# Reading a nanobody interface one swap at a time

The target was a DUF86 domain-containing protein from Alicyclobacillaceae.

Target sequence: MFITDQHRTQIRRFLEVMEGQSQILCTIKEHTPDEFQTQPVLQAAAERALHIALECLTDIGNIIIDALVMRDAASYEDIFLILTEEGVFEKEFAEHFVKAVRFRKTLVHDYLDLTHEHVFRVVQEHAEDFATVKTSIAKYVQLT

Starting nanobody, numbered sequentially along the chain: EVQLVESGGGLVQAGGSLRLSCVASGITLENGINAWYRQPPGNERDWVATILDSLTSYADSVKGRFTVSRDNAKNTLYLQMNSLEPEDTATYYCWDLPNNIWGQGTLVTVSS

Predicted starting complex, target first:
């Protein structure tokens, strides 16, 4: 394995940020749809937390892909797919989580099509998945 | 020890004002997401107001009367309550969303 201690230090920092966003998303998940729909600050917090958590995954993925000289990623989603091909994530988990990875495009580029209902649905379906992402990455790069 | 401590509650006549404070220790409120909730006697806890950075939002029942703010240097969350009504009588709680921590509450009683 060609992951250096410097790579592990960078990855650890991103995983800590991702964990913080996961905790925010899990707390927001405890709300009802009506509570979320009527609280613009919760809506903004969820969007911000999802965006940051997904960017952390992308940044970690690029570090791993470059360090191990994997194939070039064609897209942000492809970064996740490359990691799955390498065995970082279990196939069943990846098939589930790729929906969250695809949502990044809507958050960043198609925000006029973004609805609070869609954001909350992503929170409901995926808030806890970032803990699995963290555990899988940490195991793969030997941070444990 | 991590805790949130509310203060500033008490008895006030209808139309009056109160300012509630919530002092955090063991955690930092800056860059956080904080809220006020209230629990009327014999009822469920209701959302009152939320703050994230400079963004604020309020329950319809308190809009225009209540103002949430935060002093990051003092690590304190505030709720300014004006034009109080008997229906505002409740125990008021502060909440830190990222850590999911609640204070012990401060009782506000509004008499007619």
């Amino acid at each position: 394995m060609f992951i250096t201690d410097q790579h592990r230090t960078q990855i650890r920092r991103f995983l800590e940020v991702m964990e913080g966003q996961s905790q925010i998303l899990c707390t927001i998940k405890e709300h009802t749809p009506d509570e979320f729909q009527t609280q613009p600050v919760l809506q903004a917090a969820a969007e911000r937390a999802l965006h940051i958590a997904l960017e952390c995954l992308t940044d970690i993925g690029n570090i791993i892909i470059d360090a191990l000289v994997m194939r070039d990623a064609a897209s942000y989603e492809d970064i996740f797919l490359i990691l799955t091909e390498e065995g970082v994530f279990e196939k069943e988990f990846a098939e589930h989580f790729v929906k969250a990875v695809r949502f990044r495009k809507t958050l960043v580029h198609d925000y006029l099509d973004l609805t609070h209902e869609h954001v909350f649905r992503v929170v409901q379906e995926h808030a806890e998945d970032f803990a699995t992402v963290k555990t899988s990455i940490a195991k793969y790069v030997q941070l444990t | 020890e991590v805790q949130l401590v509310e203060s500033g509650g008490g008895l006030v006549q209808a139309g009056g004002s109160l300012r509630l404070s919530c002092v955090a220790s063991g955690i930092t409120l800056e860059n956080g997401i904080n809220a006020w909730y209230r629990q009327p006697p014999g009822n469920e806890r209701d959302w009152v107001a939320t703050i994230l950075d400079s963004l604020t939002s309020y329950a319809d029942s308190v809009k225009g009367r209540f103002t949430v703010s935060r002093d990051n240097a003092k690590n304190t969350l505030y709720l300014q309550m004006n034009s109080l009504e008997p229906e505002d009588t409740a125990t008021y709680y502060c909440w830190d969303l990222p850590n999911n921590i609640w204070g012990q509450g401060t009782l506000v009683t509004v008499s007619s």

All structures and binding changes described here were computed predictions, not experimental observations.

## Trial 1: p.Pro98Lys

Within the binder's CDR3 loop, p.Pro98Lys increased the predicted affinity for the target. Proline had rested against the target's Ile24, while lysine kept that contact and also reached Gly20 on the same helix. Elsewhere, the binder's Leu55 picked up a contact with the target's Val41. Lysine has a long hydrocarbon stem, which may have helped by lying over the space left by glycine's lack of a side chain. This variant became the parent sequence.

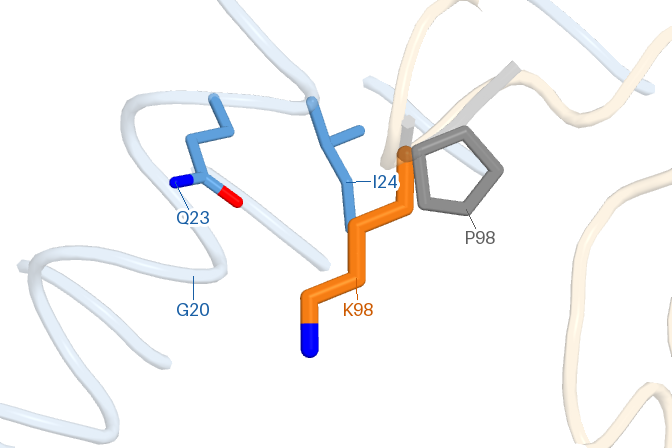
The p.Pro98Lys swap near Gly20, Gln23 and Ile24, with the old side chain in gray, the new one in orange and target residues in blue. The close-ups each come from a single predicted structure, whose polar contacts are dashed; some don't hold up in repeat predictions, and the text doesn't count them.

## Trial 2: p.Leu97His

The CDR3 swap p.Leu97His was predicted to underperform the parent sequence by a wide margin. Leucine had nestled against the target's Ile24, Thr27 and Ile28, with its backbone hydrogen-bonded to Thr27. With histidine, the model could not place the binder reliably. A flat, polar ring was probably a poor substitute for leucine beside two greasy isoleucines, and Leu97 stayed.

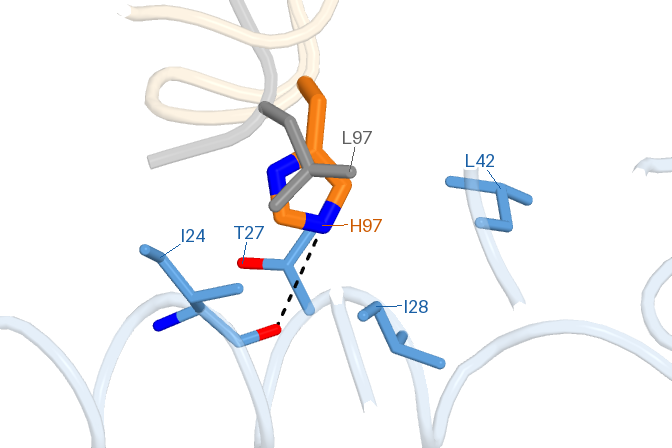
The p.Leu97His swap with the target's Ile24, Thr27, Ile28 and Leu42.

## Trial 3: p.Asn34Leu

In silico, p.Asn34Leu left affinity about where it was. Neither asparagine nor leucine made a lasting contact with the target from this CDR1 position, so the extra hydrophobic surface presumably had nothing on the target to cover. The parent sequence was retained.

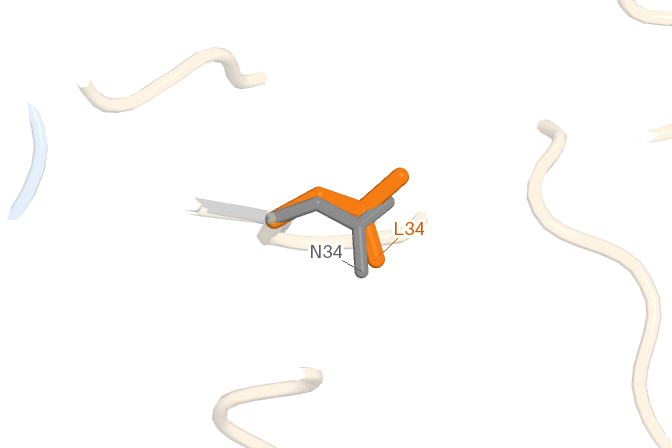
The p.Asn34Leu swap, with no target residue near enough to be drawn.

## Trial 4: p.Asn100Ala

According to the model, p.Asn100Ala likely diminished binding severely. This CDR3 asparagine had leaned on the target's Thr27 and formed a hydrogen bond with Glu30. Alanine is shorter and has no amide to offer a carboxylate, and the variant yielded no trustworthy complex. The loss of reach, of the hydrogen bond or of both could have been responsible. Asn100 was kept.

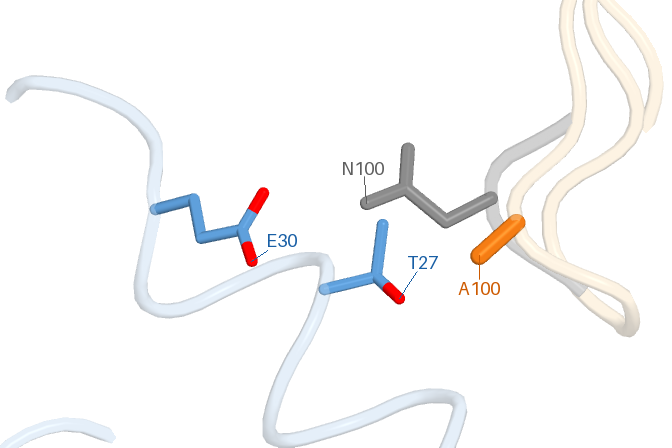
The p.Asn100Ala variant laid onto the parent's pose, with the target's Thr27 and Glu30.

## Trial 5: p.Thr56Glu

Comparing p.Thr56Glu with the parent sequence gave a tie in predicted binding. Threonine in this CDR2 position had only grazed the target's Val41, and glutamate did the same. The site seemed peripheral enough to accept a negative charge without profiting from it, and the swap was not carried forward.

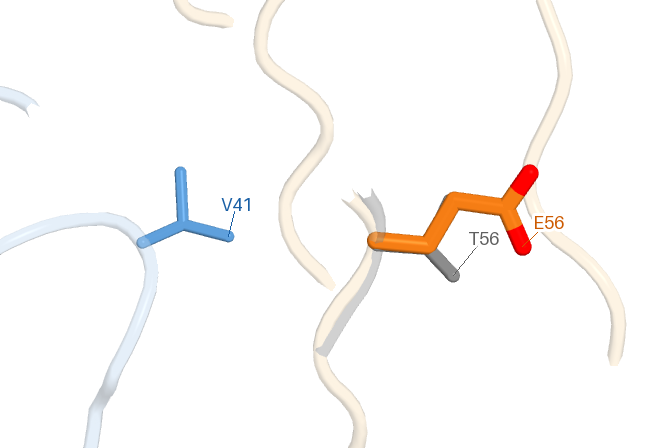
The p.Thr56Glu swap beside the target's Val41.

## Trial 6: p.Asn100Ile

With p.Asn100Ile in CDR3, predicted binding came out far worse than for the parent sequence. As with alanine, no dependable binding arrangement emerged. Isoleucine had the bulk to meet the target's Thr27, but its side chain could not hydrogen-bond to Glu30. Since both a small and a larger nonpolar residue fared badly, asparagine's polar amide looked like the important feature, and it remained in place.

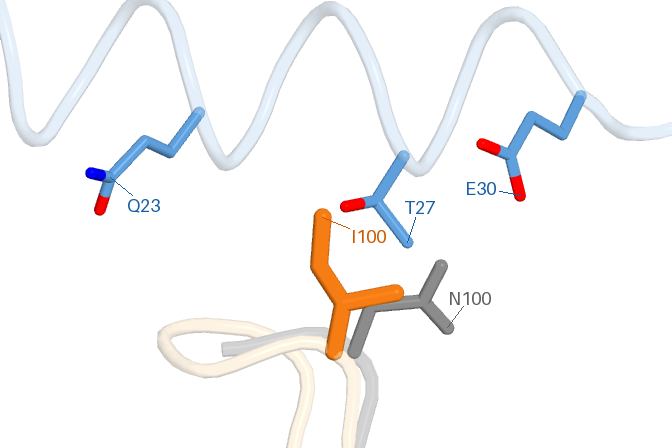
The p.Asn100Ile variant laid onto the parent's pose, with the target's Gln23, Thr27 and Glu30.

## Trial 7: p.Trp95Ile

In the binder's CDR3, p.Trp95Ile sharply decreased the predicted affinity. Tryptophan had lain against the target's Thr27 and His31, where a helix gives way to a loop, and with isoleucine the position of the binder became uncertain. Hydrophobicity alone was apparently not enough, perhaps because a compact, branched side chain cannot span the same surface as a broad indole ring. The parent sequence kept Trp95.

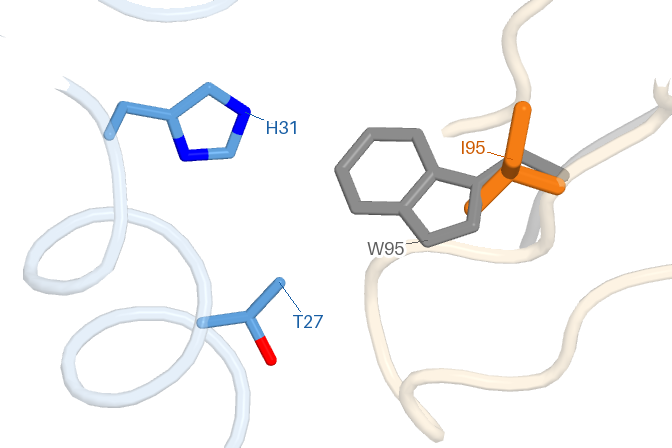
The p.Trp95Ile swap with the target's Thr27 and His31.

## Trial 8: p.Leu97Met

The p.Leu97Met variant underperformed the parent sequence in the predictions, though less drastically than the histidine variant had. Methionine preserved the nonpolar character that suited the target's Ile24 and Ile28, yet the model did not settle on a convincing complex. That suggested shape mattered too: leucine's fork may fit this CDR3 site better than a flexible, unbranched chain. The swap was dropped.

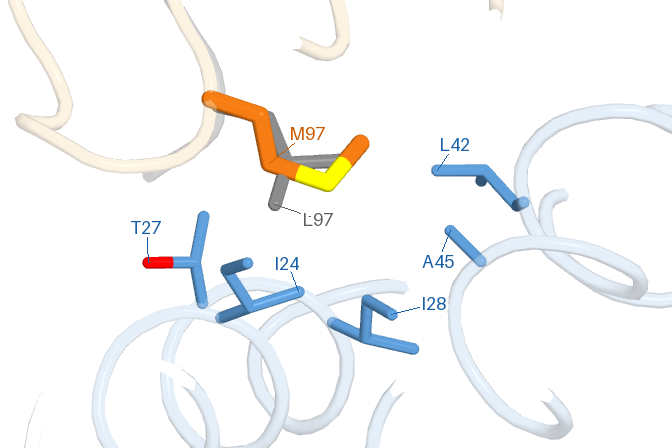
The p.Leu97Met swap with the target's Ile24, Thr27, Ile28, Leu42 and Ala45.

## Trial 9: p.Thr50Gly

In silico, p.Thr50Gly raised affinity substantially. Threonine in CDR2 had pressed against the target's Val41, whereas glycine hardly met it. The binder's nearby Leu52 also changed partners, leaving Val41 and gaining a contact with Arg48 farther along the helix.

The contacts alone did not explain so large a gain. One possibility is that threonine had crowded Val41, and that removing its side chain let CDR2 settle more comfortably on the helix. Gly50 joined Lys98 in the parent sequence.

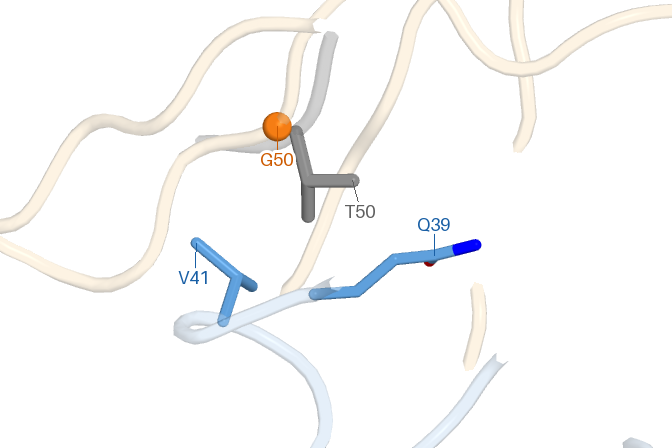
The p.Thr50Gly swap with the target's Gln39 and Val41.

## Trial 10: p.Asn99Phe

Going by the model, p.Asn99Phe likely had little effect on binding. Although it sat between two CDR3 residues that touched the target, position 99 made no persistent contact as either asparagine or phenylalanine. The binder's Lys98 did gain a contact with the target's Gln23, but this brought no clear benefit, and the parent sequence stayed as it was.

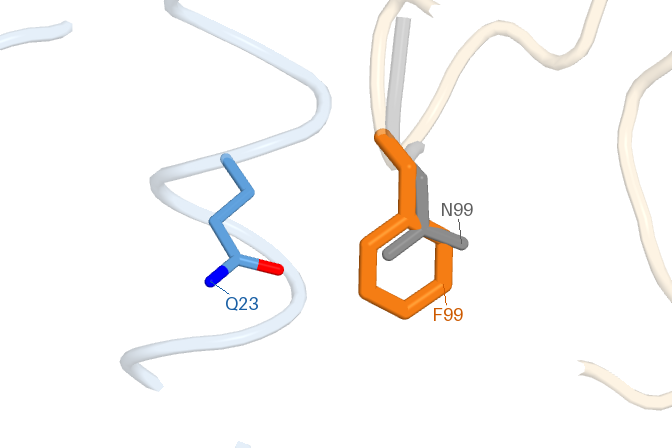
The p.Asn99Phe swap with the target's Gln23.

## Trial 11: p.Trp95Asn

Between p.Trp95Asn and the parent sequence, the advantage in predicted binding went to the parent. Asparagine lost tryptophan's contacts with the target's Thr27 and His31 and found no stable replacement. The effect spread along CDR3: the binder's Leu97 traded the target's Ile24 for Leu42, and Asn100 lost its hydrogen bond to Glu30. Taken with the isoleucine result, this suggested that the large ring both covered the target and helped position the loop. Trp95 was retained.

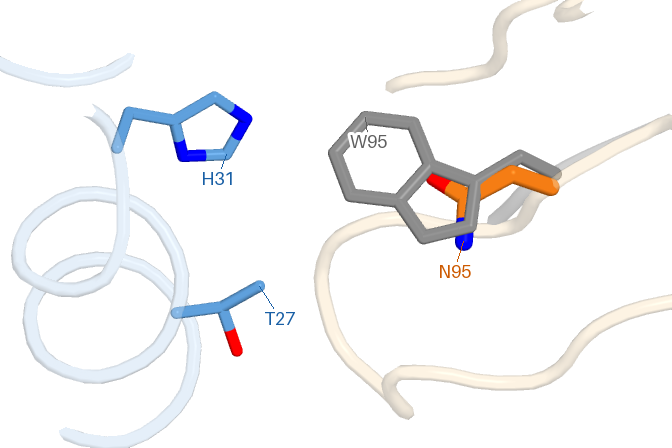
The p.Trp95Asn swap with the target's Thr27 and His31.

## Trial 12: p.Ile33Lys

For p.Ile33Lys in CDR1, the computed result was much worse than for the parent sequence. Isoleucine had bridged the target's Ile24 and Ala45, touching nonpolar side chains on two helices. The lysine variant produced no credible docked structure. Burying a charge on that patch would probably be costly, and the target's nearby Arg48 might have added repulsion. Ile33 stayed.

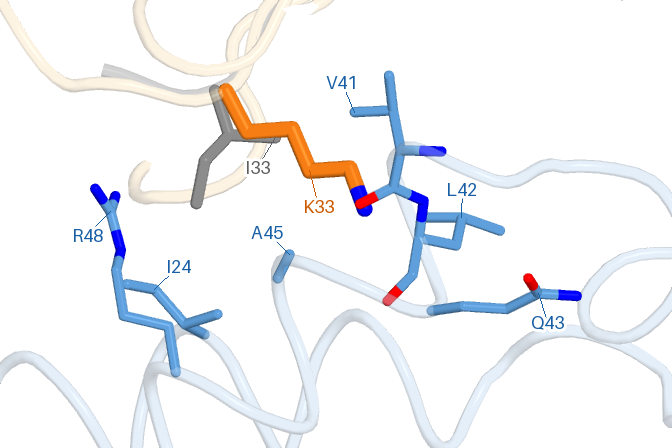
The p.Ile33Lys variant laid onto the parent's pose, with target residues including Ile24, Val41, Ala45 and Arg48.

## Trial 13: p.Leu52Glu

Within the binder's CDR2, p.Leu52Glu did not appreciably alter the predicted affinity. Leucine had covered the target's Ala44, Ala45 and Arg48, and glutamate exchanged that packing for a salt bridge with Arg48. In the binder's framework, Tyr37 gained packing and a hydrogen bond with the target's Gln39, and Trp47 reached Pro40. Meanwhile, the binder's Leu55 lost touch with Val41. The gains and losses apparently balanced, and the parent sequence kept leucine.

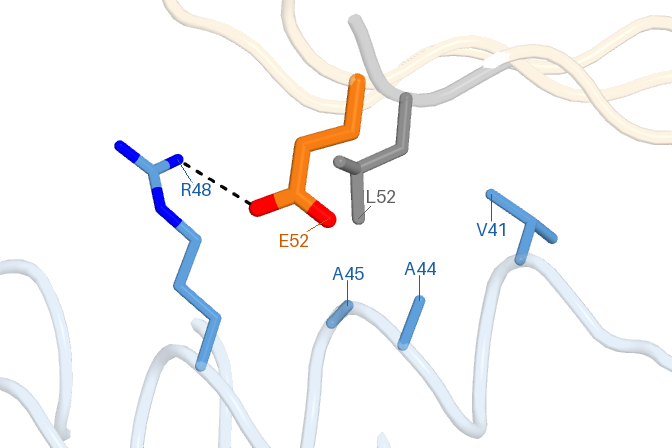
The p.Leu52Glu swap with the target's Val41, Ala44, Ala45 and Arg48.

## Trial 14: p.Ser57Trp

The CDR2 swap p.Ser57Trp was predicted to outperform the parent sequence. Serine had touched only the target's Pro40, but tryptophan spread across Pro40, Val41 and Ala44, a nonpolar patch at the start of a helix that suits a broad ring.

The binder's Tyr37 again packed against and hydrogen-bonded to the target's Gln39, Trp47 reached Pro40, and Leu55 left Val41. Those same shifts had accompanied a tie in the previous trial, so tryptophan's own packing was the likelier source of the gain. Trp57 entered the parent sequence.

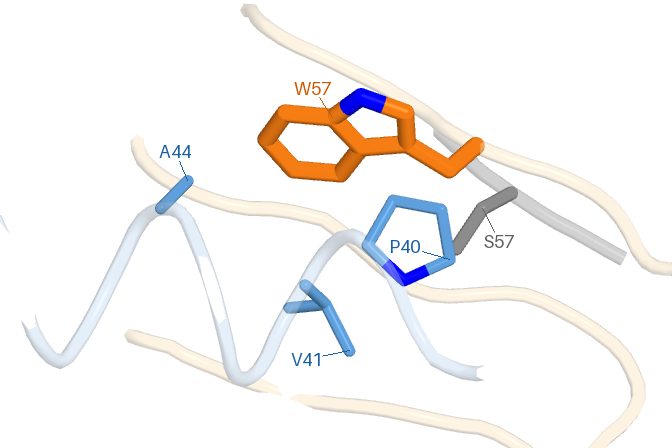
The p.Ser57Trp swap with the target's Pro40, Val41 and Ala44.

## Trial 15: p.Leu97Lys

In silico, p.Leu97Lys lowered affinity steeply. Leucine's contacts with the target's Ile24, Thr27 and Ile28, along with its backbone hydrogen bond to Thr27, gave way to a complex that could not be modelled with confidence. Lysine is unbranched like methionine and also carries a charge, so it plausibly suited this CDR3 site in neither shape nor chemistry. The parent sequence was unchanged.

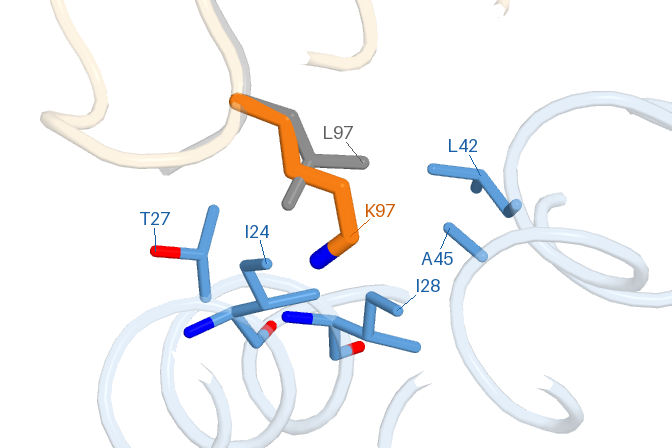
The p.Leu97Lys variant laid onto the parent's pose, with the target's Ile24, Thr27, Ile28, Leu42 and Ala45.

## The resulting design

The best design combined p.Pro98Lys, p.Thr50Gly and p.Ser57Trp. It was predicted to bind far better than the starting nanobody, and its interface was modelled with confidence.

Final sequence: EVQLVESGGGLVQAGGSLRLSCVASGITLENGINAWYRQPPGNERDWVAGILDSLTWYADSVKGRFTVSRDNAKNTLYLQMNSLEPEDTATYYCWDLKNNIWGQGTLVTVSS

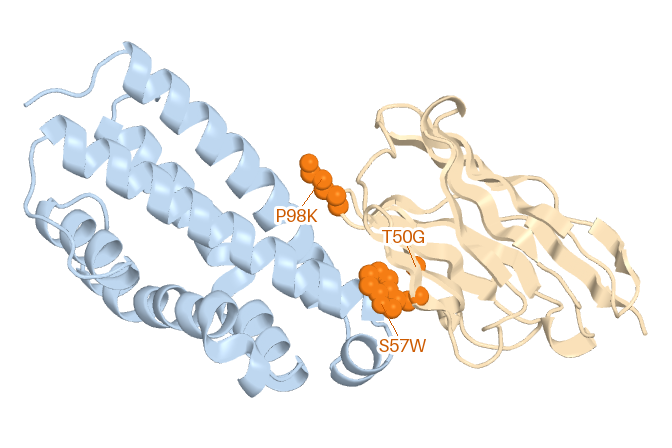
The whole final complex, with the target in pale blue, the binder in pale orange and the side chains that differ from the start as orange spheres.

## What this target wants from a binder

Along the target's stretch from Gly20 to His31, the predictions favored a closely fitted CDR3. That meant a broad aromatic ring at binder position 95 against Thr27, His31 and Leu42, a branched leucine at 97 on Ile24, Thr27 and Ile28, and an amide at 100 to hydrogen-bond with Glu30. Lysine was preferred to proline at 98, where it lay along Gly20, Gln23 and Ile24. In CDR1, nonpolar Ile33 linked the target's Ile24 and Ala45.

From the target's Gln39 to Arg48, the predictions favored glycine at binder position 50, leaving room beside Val41, and tryptophan at 57 to cover Pro40, Val41 and Ala44. Position 52 accepted either leucine's packing or glutamate's salt bridge. The binder's Asp53 paired with Arg48, while framework residues Tyr37 and Trp47 met the area around Gln39, though none of these three was varied.

The changes to avoid, on these predictions, were a smaller side chain at binder position 95, a polar, charged or unbranched one at 97, a nonpolar one at 100 and a positive charge at 33. The swaps tried at 34, 56 and 99, which had little or no contact with the target, made no appreciable difference to predicted binding.